The target is the bacterial ribonuclease VapC: MIALDTSSLISYMAGDEGADVEAVDLALEHKQGVLPPIVLAEMLSDPRLPASVADLLRELPLLPLHDGFWERSGLLRARLIRQGRKAPLADSLIAQTCIDNDVPLITRDTDFRPFERLGGLRLAP

The starting nanobody, numbered sequentially along its chain, is: EVQLVESGGGLVQAGGSLRLFCAASGFTVSDYNMSWLRQAPGKRREWVALILRAGIPLYADSVKDRFTISRDNAKNTVSLQMNSLKPEDTAIYFCARGQYPLFGLYSEGPVYWGQGTQVTVSS

Predicted starting complex, target first:
């Protein structure tokens, strides 16, 4: 299973090129793509989103949130802030969801790199 | 050189059906998201349908359940089956590589379009 971030989903739908788009394509083809719940919320936030796109997103399995998730997310974010990183809350929640479920994240957003280096997030590719 | 050529347009009565074809050269259609767009007189070009590289079809709400996008990898073509046609479907239909903008964010790469094929639906 592999988690899909909003940035790579948008780029995949737009038809951009990149290693992340290739990974999204394979994940969808092999039915291995899963969503952090916050990514679903972000994608559905487009008020012009067609029903067929919303249906596709709703068919993807959601990663569960485990006991202690909220506390671990806050502490992860605090660790990055202590090292001088901005560490947006949404990114911290996405990263912690992936860490707790032991799944890599497909993203093109470089803001996730500190979570890999300092927080134990695995990025794919 | 990337080229897209649409065909199959014509005049049809409301309630009728028509099938459009898009022949691609210079690339393999299954390696890209492929889309149909349309432009009615005096209106902006609008997205109609998209088939993802993974083979998943997606549709604008206005055509869902009436139109079907598909591709034929052996012929390197994309097609659009249009059923239950309405006068509002009258437009020039374009085949494109890529191009569905979420949150208004378009592809960073070049845009490839065909010349279009006219569909006219009479009442």
């Amino acid at each position: 299973m592999i988690a899909l971030d909003t940035s790579s989903l948008i780029s995949y739908m737009a038809g951009d090129e990149g290693a992340d788009v290739e990974a999204v394509d394979l994940a969808l083809e092999h039915k291995q793509g899963v969503l952090p719940p916050i990514v679903l919320a972000e994608m559905l936030s487009d008020p012009r989103l067609p029903a067929s796109v919303a249906d596709l997103l709703r068919e993807l399995p959601l990663l569960p949130l485990h006991d202690g998730f909220w506390e671990r997310s806050g502490l992860l974010r605090a660790r990055l802030i202590r090292q001088g990183r901005k560490a947006p809350l949404a990114d911290s929640l996405i990263a912690q969801t992936c860490i707790d479920n032991d799944v890599p994240l497909i993203t093109r957003d470089t803001d996730f790199r500190p979570f890999e280096r300092l927080g134990g997030l695995r990025l794919a590719p | 050189e990337v080229q897209l050529v649409e065909s199959g347009g014509g005049l049809v009565q409301a309630g009728g059906s028509l099938r459009l074809f898009c022949a691609a050269s210079g690339f393999t259609v299954s390696d890209y998201n492929m889309s149909w767009l349309r432009q009615a007189p005096g209106k902006r070009r609008e997205w109609v349908a998209l088939i993802l590289r993974a083979g998943i079809p997606l549709y604008a709400d206005s055509v869902k359940d009436r139109f079907t996008i598909s591709r034929d990898n052996a012929k390197n073509t994309v097609s659009l089956q249009m059923n239950s046609l309405k006068p509002e479907d009258t437009a020039i239909y374009f085949c494109a590589r890529g191009q569905y903008p979420l949150f208004g964010l378009y592809s960073e790469g070049p845009v490839y379009w065909g010349q279009g094929t006219q569909v006219t639906v009479s009442s």

All structures and changes in binding described here are computed predictions, and none has been measured.

The first mutant carries R53Y in the binder's CDR2, where the arginine forms salt bridges with the target's E22 and D25 and rests against D25. The change is predicted to be strongly affinity-reducing. The model finds no reliable way to seat this mutant on the target. Tyrosine has no positive charge to offer the acidic side chains, and its rigid ring may also fit poorly. The starting design remains the parent sequence, on which the next mutant is built.

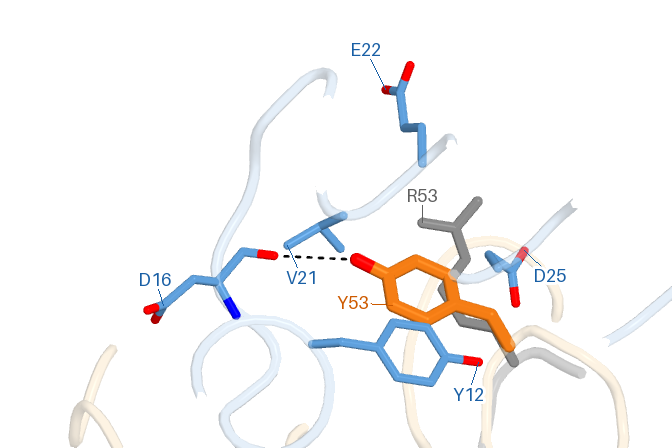
R53Y is shown near target residues Y12, E22 and D25, with the old side chain in gray, the new one in orange and the target's residues in blue. Each close-up shows one of several predicted models, with close polar atoms joined by dashes; the text follows the consensus of the predictions, so the two can differ.

L105Y changes a CDR3 leucine that lies against the target's I10. It is expected to improve binding. The tyrosine keeps that contact, extends to the target's A14 and D16, and hydrogen bonds to D16. Elsewhere, binder A54 now meets target L28 and E29, and binder Y100 gains a backbone hydrogen bond with target M13. Tyrosine probably suits this spot because its ring covers nonpolar surface while its hydroxyl can reach an acidic neighbor. L105Y joins the parent sequence.

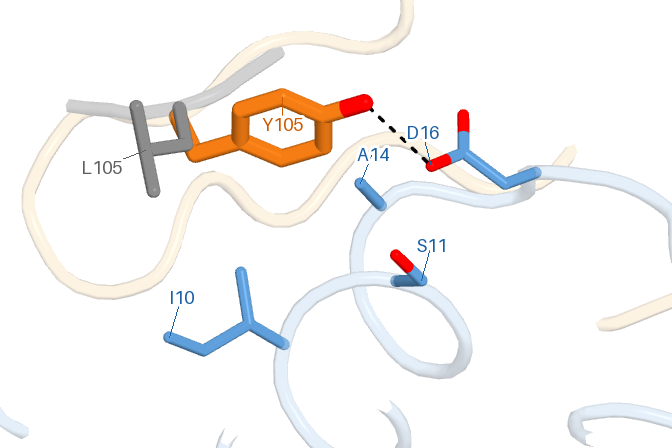
L105Y is shown with target residues I10, S11, A14 and D16.

R53K replaces the CDR2 arginine that pairs with the target's E22 and D25 with another basic residue. Predicted affinity after this change is essentially unchanged. The lysine keeps the packing and salt bridge with D25 but lacks the link to E22. This suggests that a positive charge near D25 matters more than pairing with E22. The parent sequence keeps its arginine.

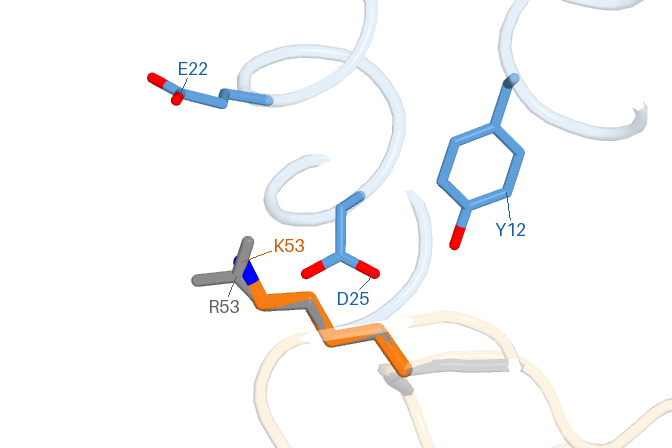
R53K is shown with target residues Y12, E22 and D25.

R53Y is now made in the parent sequence containing Y105, again removing the arginine that bridges to target E22 and D25. Per the model, it probably lowers affinity sharply. As before, no dependable bound structure emerges, so the added CDR3 contacts apparently cannot make up for a tyrosine at this CDR2 position. The change is dropped.

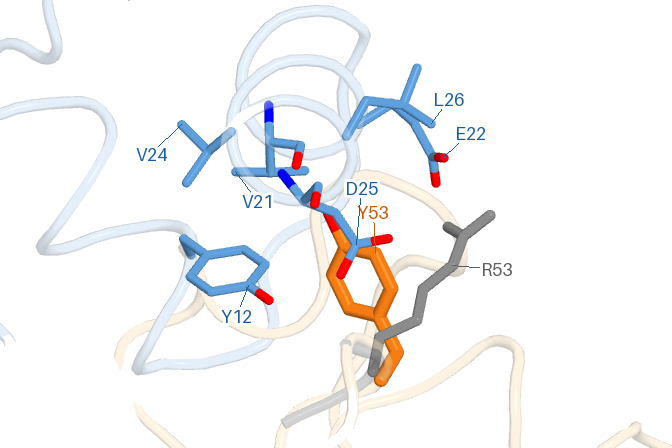
R53Y is overlaid on the parent's pose, near target residues Y12, E22, D25 and L26.

L102I alters the branching of a CDR3 side chain that touches the target's I10 and M13. In silico, this mutant's affinity is on par with that of the parent sequence. The isoleucine keeps both partners and adds target M43 and L49, while the neighboring binder F103 trades target M43 for E42. The hydrophobic packing seems to be rearranged without net benefit, and L102 stays.

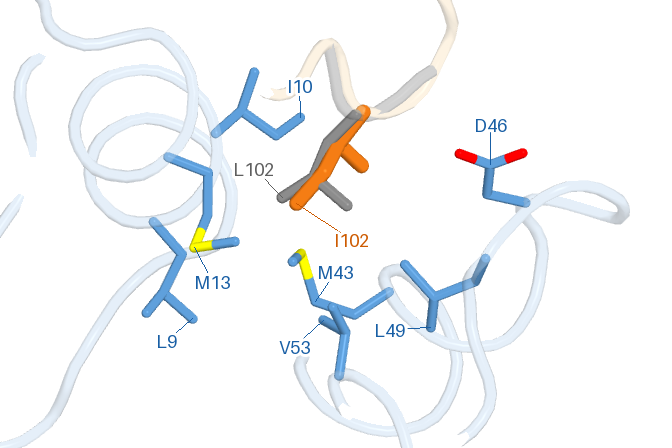
L102I is shown among target residues I10, M13, M43 and L49.

L52N puts a polar amide in place of the CDR2 leucine that sits against the target's Y12. Once it is made, the binder is predicted to grip the target far more loosely than the parent sequence does. The modelled complex is too uncertain to show new contacts. A likely reason is that asparagine gives up nonpolar packing and is costly to bury without hydrogen bond partners. L52 is retained.

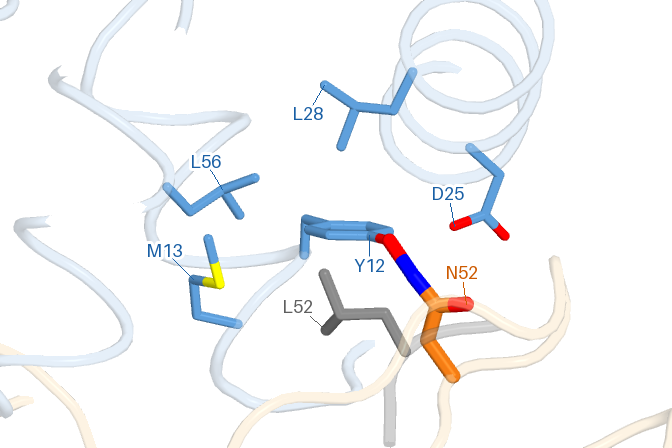
L52N is shown with target residues Y12, M13, L28 and L56.

A54H enlarges a CDR2 alanine that touches the target's L28 and E29 and hydrogen bonds through its backbone to D25. The prediction classes this change as affinity-neutral. Histidine still lies against L28 and E29, but the backbone bond is gone, and binder L102 picks up target M43. There appears to be room for a larger residue here, although gains and losses may cancel. The parent sequence stays as it is.

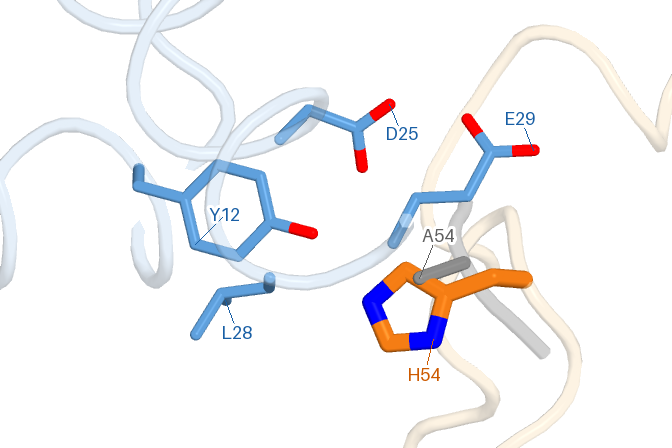
A54H is shown with target residues Y12, D25, L28 and E29.

Y100K changes a CDR3 tyrosine that contacts the target's M13 and P50 and shares a backbone hydrogen bond with M13. It is expected to leave binding about as it is. The lysine only grazes target A14 and G15, and binder A54, L102 and F103 each lose some packing. In exchange, binder N33 hydrogen bonds to the backbone of target M13, binder L52 meets M13, and the backbone of binder A54 bonds to target Y12. The aromatic ring seems dispensable, perhaps because the surrounding contacts adjust. The change is not carried forward.

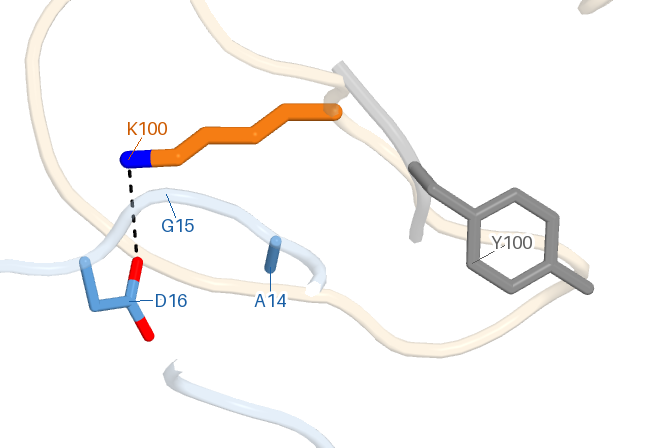
Y100K is shown near target residues A14, G15 and D16, with the parent overlaid on the mutant's pose.

L58Y replaces a CDR2 leucine nestled among the target's M13, S52, V53 and L56. Computed affinity after this change is greatly reduced. The model cannot settle on a bound arrangement for the mutant. The leucine's surroundings are mostly nonpolar, and a longer, flat side chain with a hydroxyl tip plausibly does not fit them. The parent sequence keeps L58.

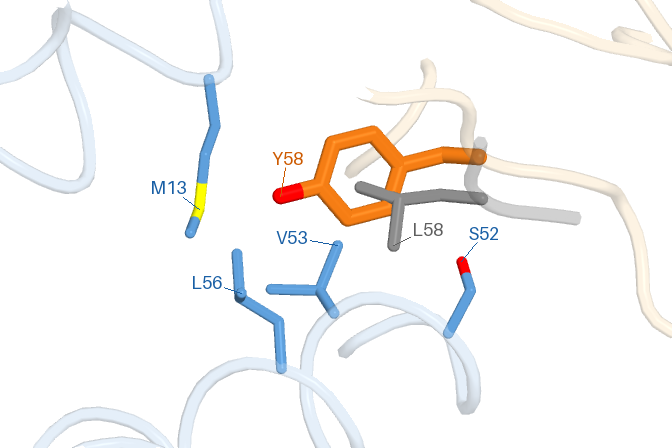
L58Y is shown with target residues M13, S52, V53 and L56.

L58S puts a small polar residue at the same position, removing the leucine that contacts target M13, S52, V53 and L56. Per the model, it probably lowers affinity. The serine hydrogen bonds to S52 and touches target P50, but no longer reaches M13, V53 or L56. Binder W47 loses target P50, and binder A54 loses target L28 and E29. New contacts from binder Y32, L52 and P57 apparently do not repay the lost hydrophobic packing, and the change is discarded.

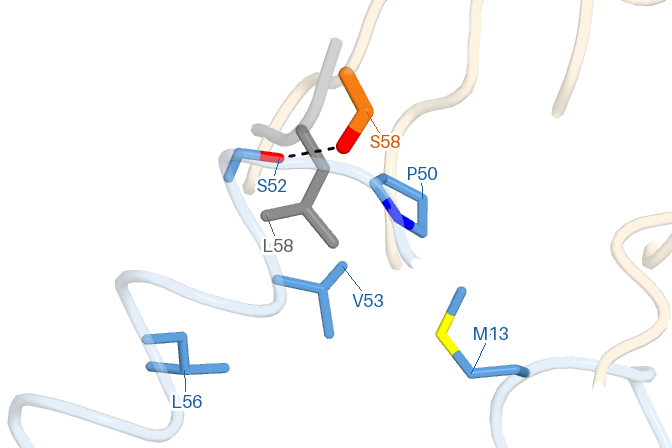
L58S is shown with target residues M13, P50, S52, V53 and L56.

L58K swaps that leucine, with its contacts to target M13, S52, V53 and L56, for a long, charged side chain. In silico, affinity declines steeply relative to the parent sequence. No trustworthy complex is obtained. Lysine's charged tip would probably have to shed water among nonpolar residues, with no acidic partner there to compensate. L58 again stays.

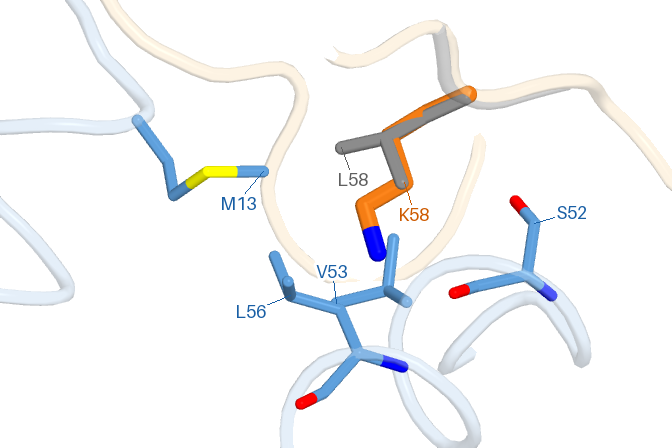
L58K is overlaid on the parent's pose, beside target residues M13, S52, V53 and L56.

Y32N changes a CDR1 tyrosine that has no consistent contact with the target. With this change, the binder is predicted to hold the target about as tightly as the parent sequence does. The asparagine makes no lasting contact either, which suggests that this side chain contributes little to the interface. The change is not kept.

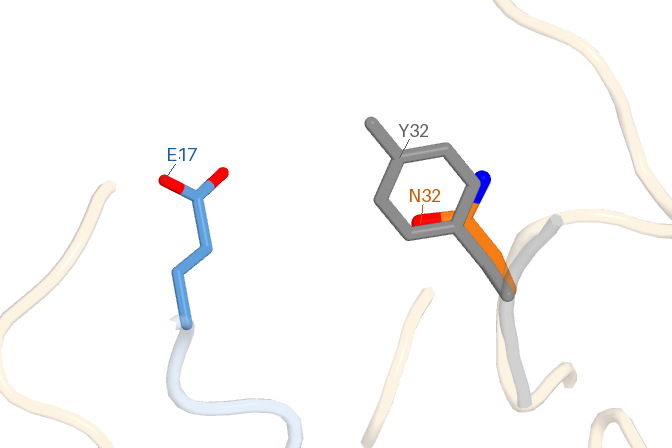
Y32N is shown with target residue E17.

L52F places an aromatic ring where the CDR2 leucine meets the target's Y12. It is predicted to be strongly affinity-reducing. The mutant cannot be placed on the target with any certainty. Since both polar asparagine and bulky, nonpolar phenylalanine fare badly, the position probably depends on leucine's size and shape as well as its hydrophobicity. The parent sequence keeps L52.

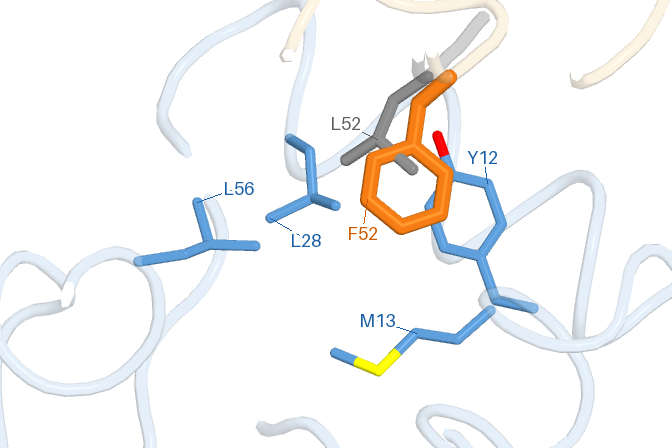
L52F is shown with target residues Y12, M13, L28 and L56.

L58F makes the same substitution at the CDR2 leucine that touches target M13, S52, V53 and L56. It is expected to weaken binding greatly. Phenylalanine reaches the same partners, but binder I56 loses target L56 and binder A54 loses target L28. These losses alone hardly explain so large a drop, though the ring may be pushing CDR2 away from the target. Together with the tyrosine, serine and lysine mutants, this points to a site sized for leucine, which is retained.

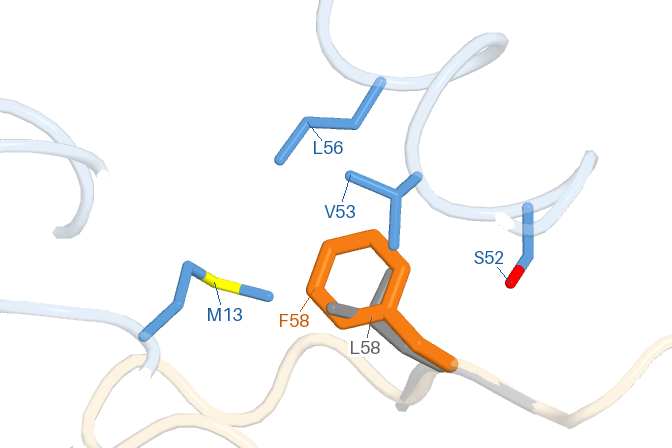
L58F is shown with target residues M13, S52, V53 and L56.

Y100L puts an aliphatic residue in place of the CDR3 tyrosine that lies against target M13 and P50 and bonds to the M13 backbone. Predicted affinity after this change is improved. Leucine gives up P50 but keeps both the packing and the backbone bond with M13. Binder Q99 gains a backbone hydrogen bond with target A14, and binder L102 shifts from target I10 to L49. A smaller nonpolar side chain may let the loop settle while preserving the M13 contact that lysine lost. Y100L joins L105Y in the parent sequence.

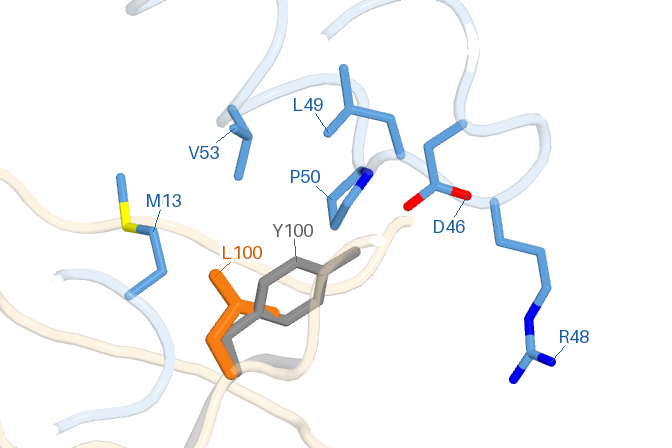
Y100L is shown with target residues M13, L49, P50 and V53.

A54N changes the CDR2 alanine, which in this parent sequence rests against the target's E29. Per the model, it probably does not alter affinity. The asparagine merely brushes target L28 and E29, so its short polar side chain seems to add little useful packing. The change is set aside.

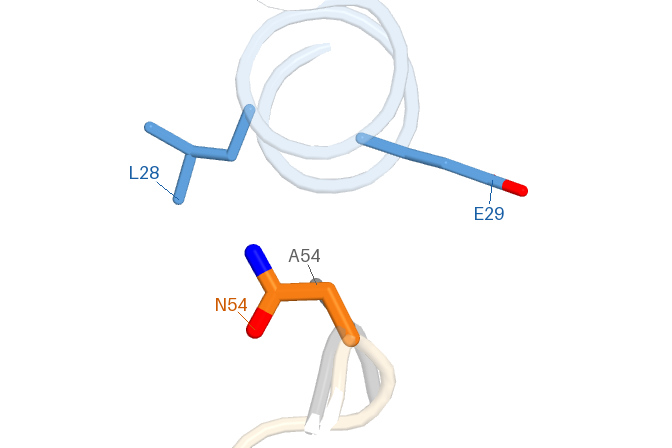
A54N is shown with target residues L28 and E29.

A54I replaces the same alanine beside target E29 with a branched hydrophobic residue. In silico, affinity improves over the parent sequence. Isoleucine presses against both L28 and E29 of the target. Binder R53 moves a salt bridge from target E22 to E29, and binder N33 loses its hydrogen bond to the backbone of target Y12. Histidine reached the same partners in an earlier parent without benefit, so the gain may come from isoleucine's shape and nonpolar surface, which suit L28 and the hydrocarbon stem of E29. A54I is carried forward.

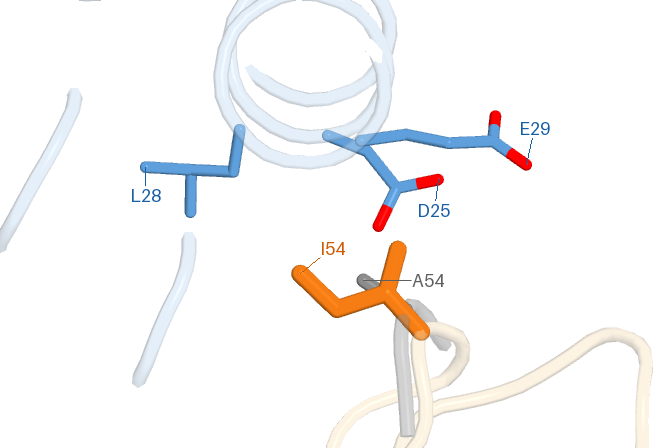
A54I is shown with target residues D25, L28 and E29.

Q99V changes a CDR3 glutamine whose backbone hydrogen bonds to that of the target's A14. Once it is made, the binder is expected to grip the target about as tightly as the parent sequence does. Valine makes only glancing contact with target M13 and A14, and binder S107 no longer rests on A14. Binder G98, however, gains a backbone hydrogen bond with target G15, which may offset these losses. Q99 stays.

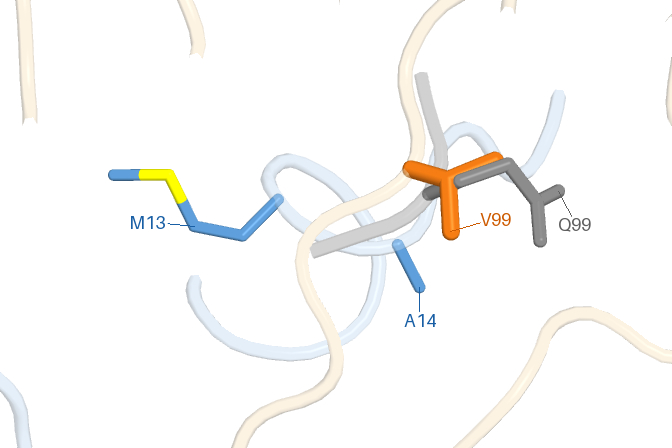
Q99V is shown with target residues M13 and A14.

The best design of the series combines A54I, Y100L and L105Y. It is predicted to bind far better than the starting nanobody, and its interface is modelled with confidence.

Its sequence is: EVQLVESGGGLVQAGGSLRLFCAASGFTVSDYNMSWLRQAPGKRREWVALILRIGIPLYADSVKDRFTISRDNAKNTVSLQMNSLKPEDTAIYFCARGQLPLFGYYSEGPVYWGQGTQVTVSS

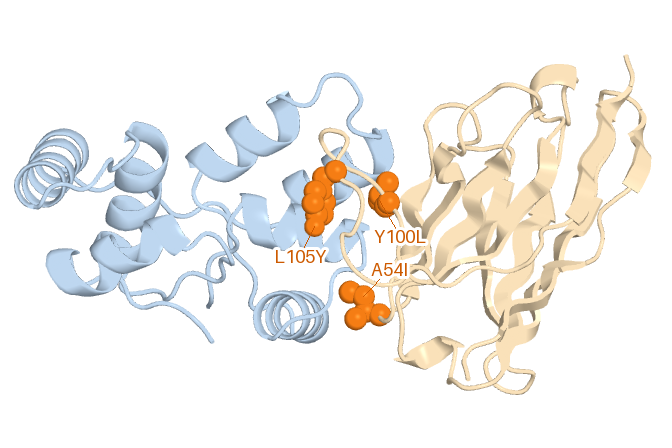
The final complex is shown with the target in pale blue, the binder in pale orange and the side chains changed by A54I, Y100L and L105Y as orange spheres.

Against this target, the predictions favor closely fitted hydrophobic side chains bordered by polar contacts. In CDR2, they favor leucine at 52 against target Y12, and leucine at 58 against target M13, S52 and V53. Position 53 is best served by a positive charge, arginine or lysine, near target D25, and position 54 by isoleucine against target L28 and E29.

In CDR3, they favor leucine at 100, which covers target M13 while the loop's backbone bonds to M13 and A14, and tyrosine at 105, which spans target I10, A14 and D16. Either leucine or isoleucine suits position 102, beside target I10 and M13. Other modelled contacts come from positions that were never varied, so their importance is untested: binder F103 with target I10, M43, S45 and D46, and binder W47, Y59, D61, K64 and S107 with target P50, S52, A51, D55 and D16, respectively.

The predictions argue against aromatic or polar replacements at binder positions 52 and 58, lysine at 58, and tyrosine at 53. They favor added bulk only where its chemistry matches the neighboring target surface, as with isoleucine at 54 and tyrosine at 105.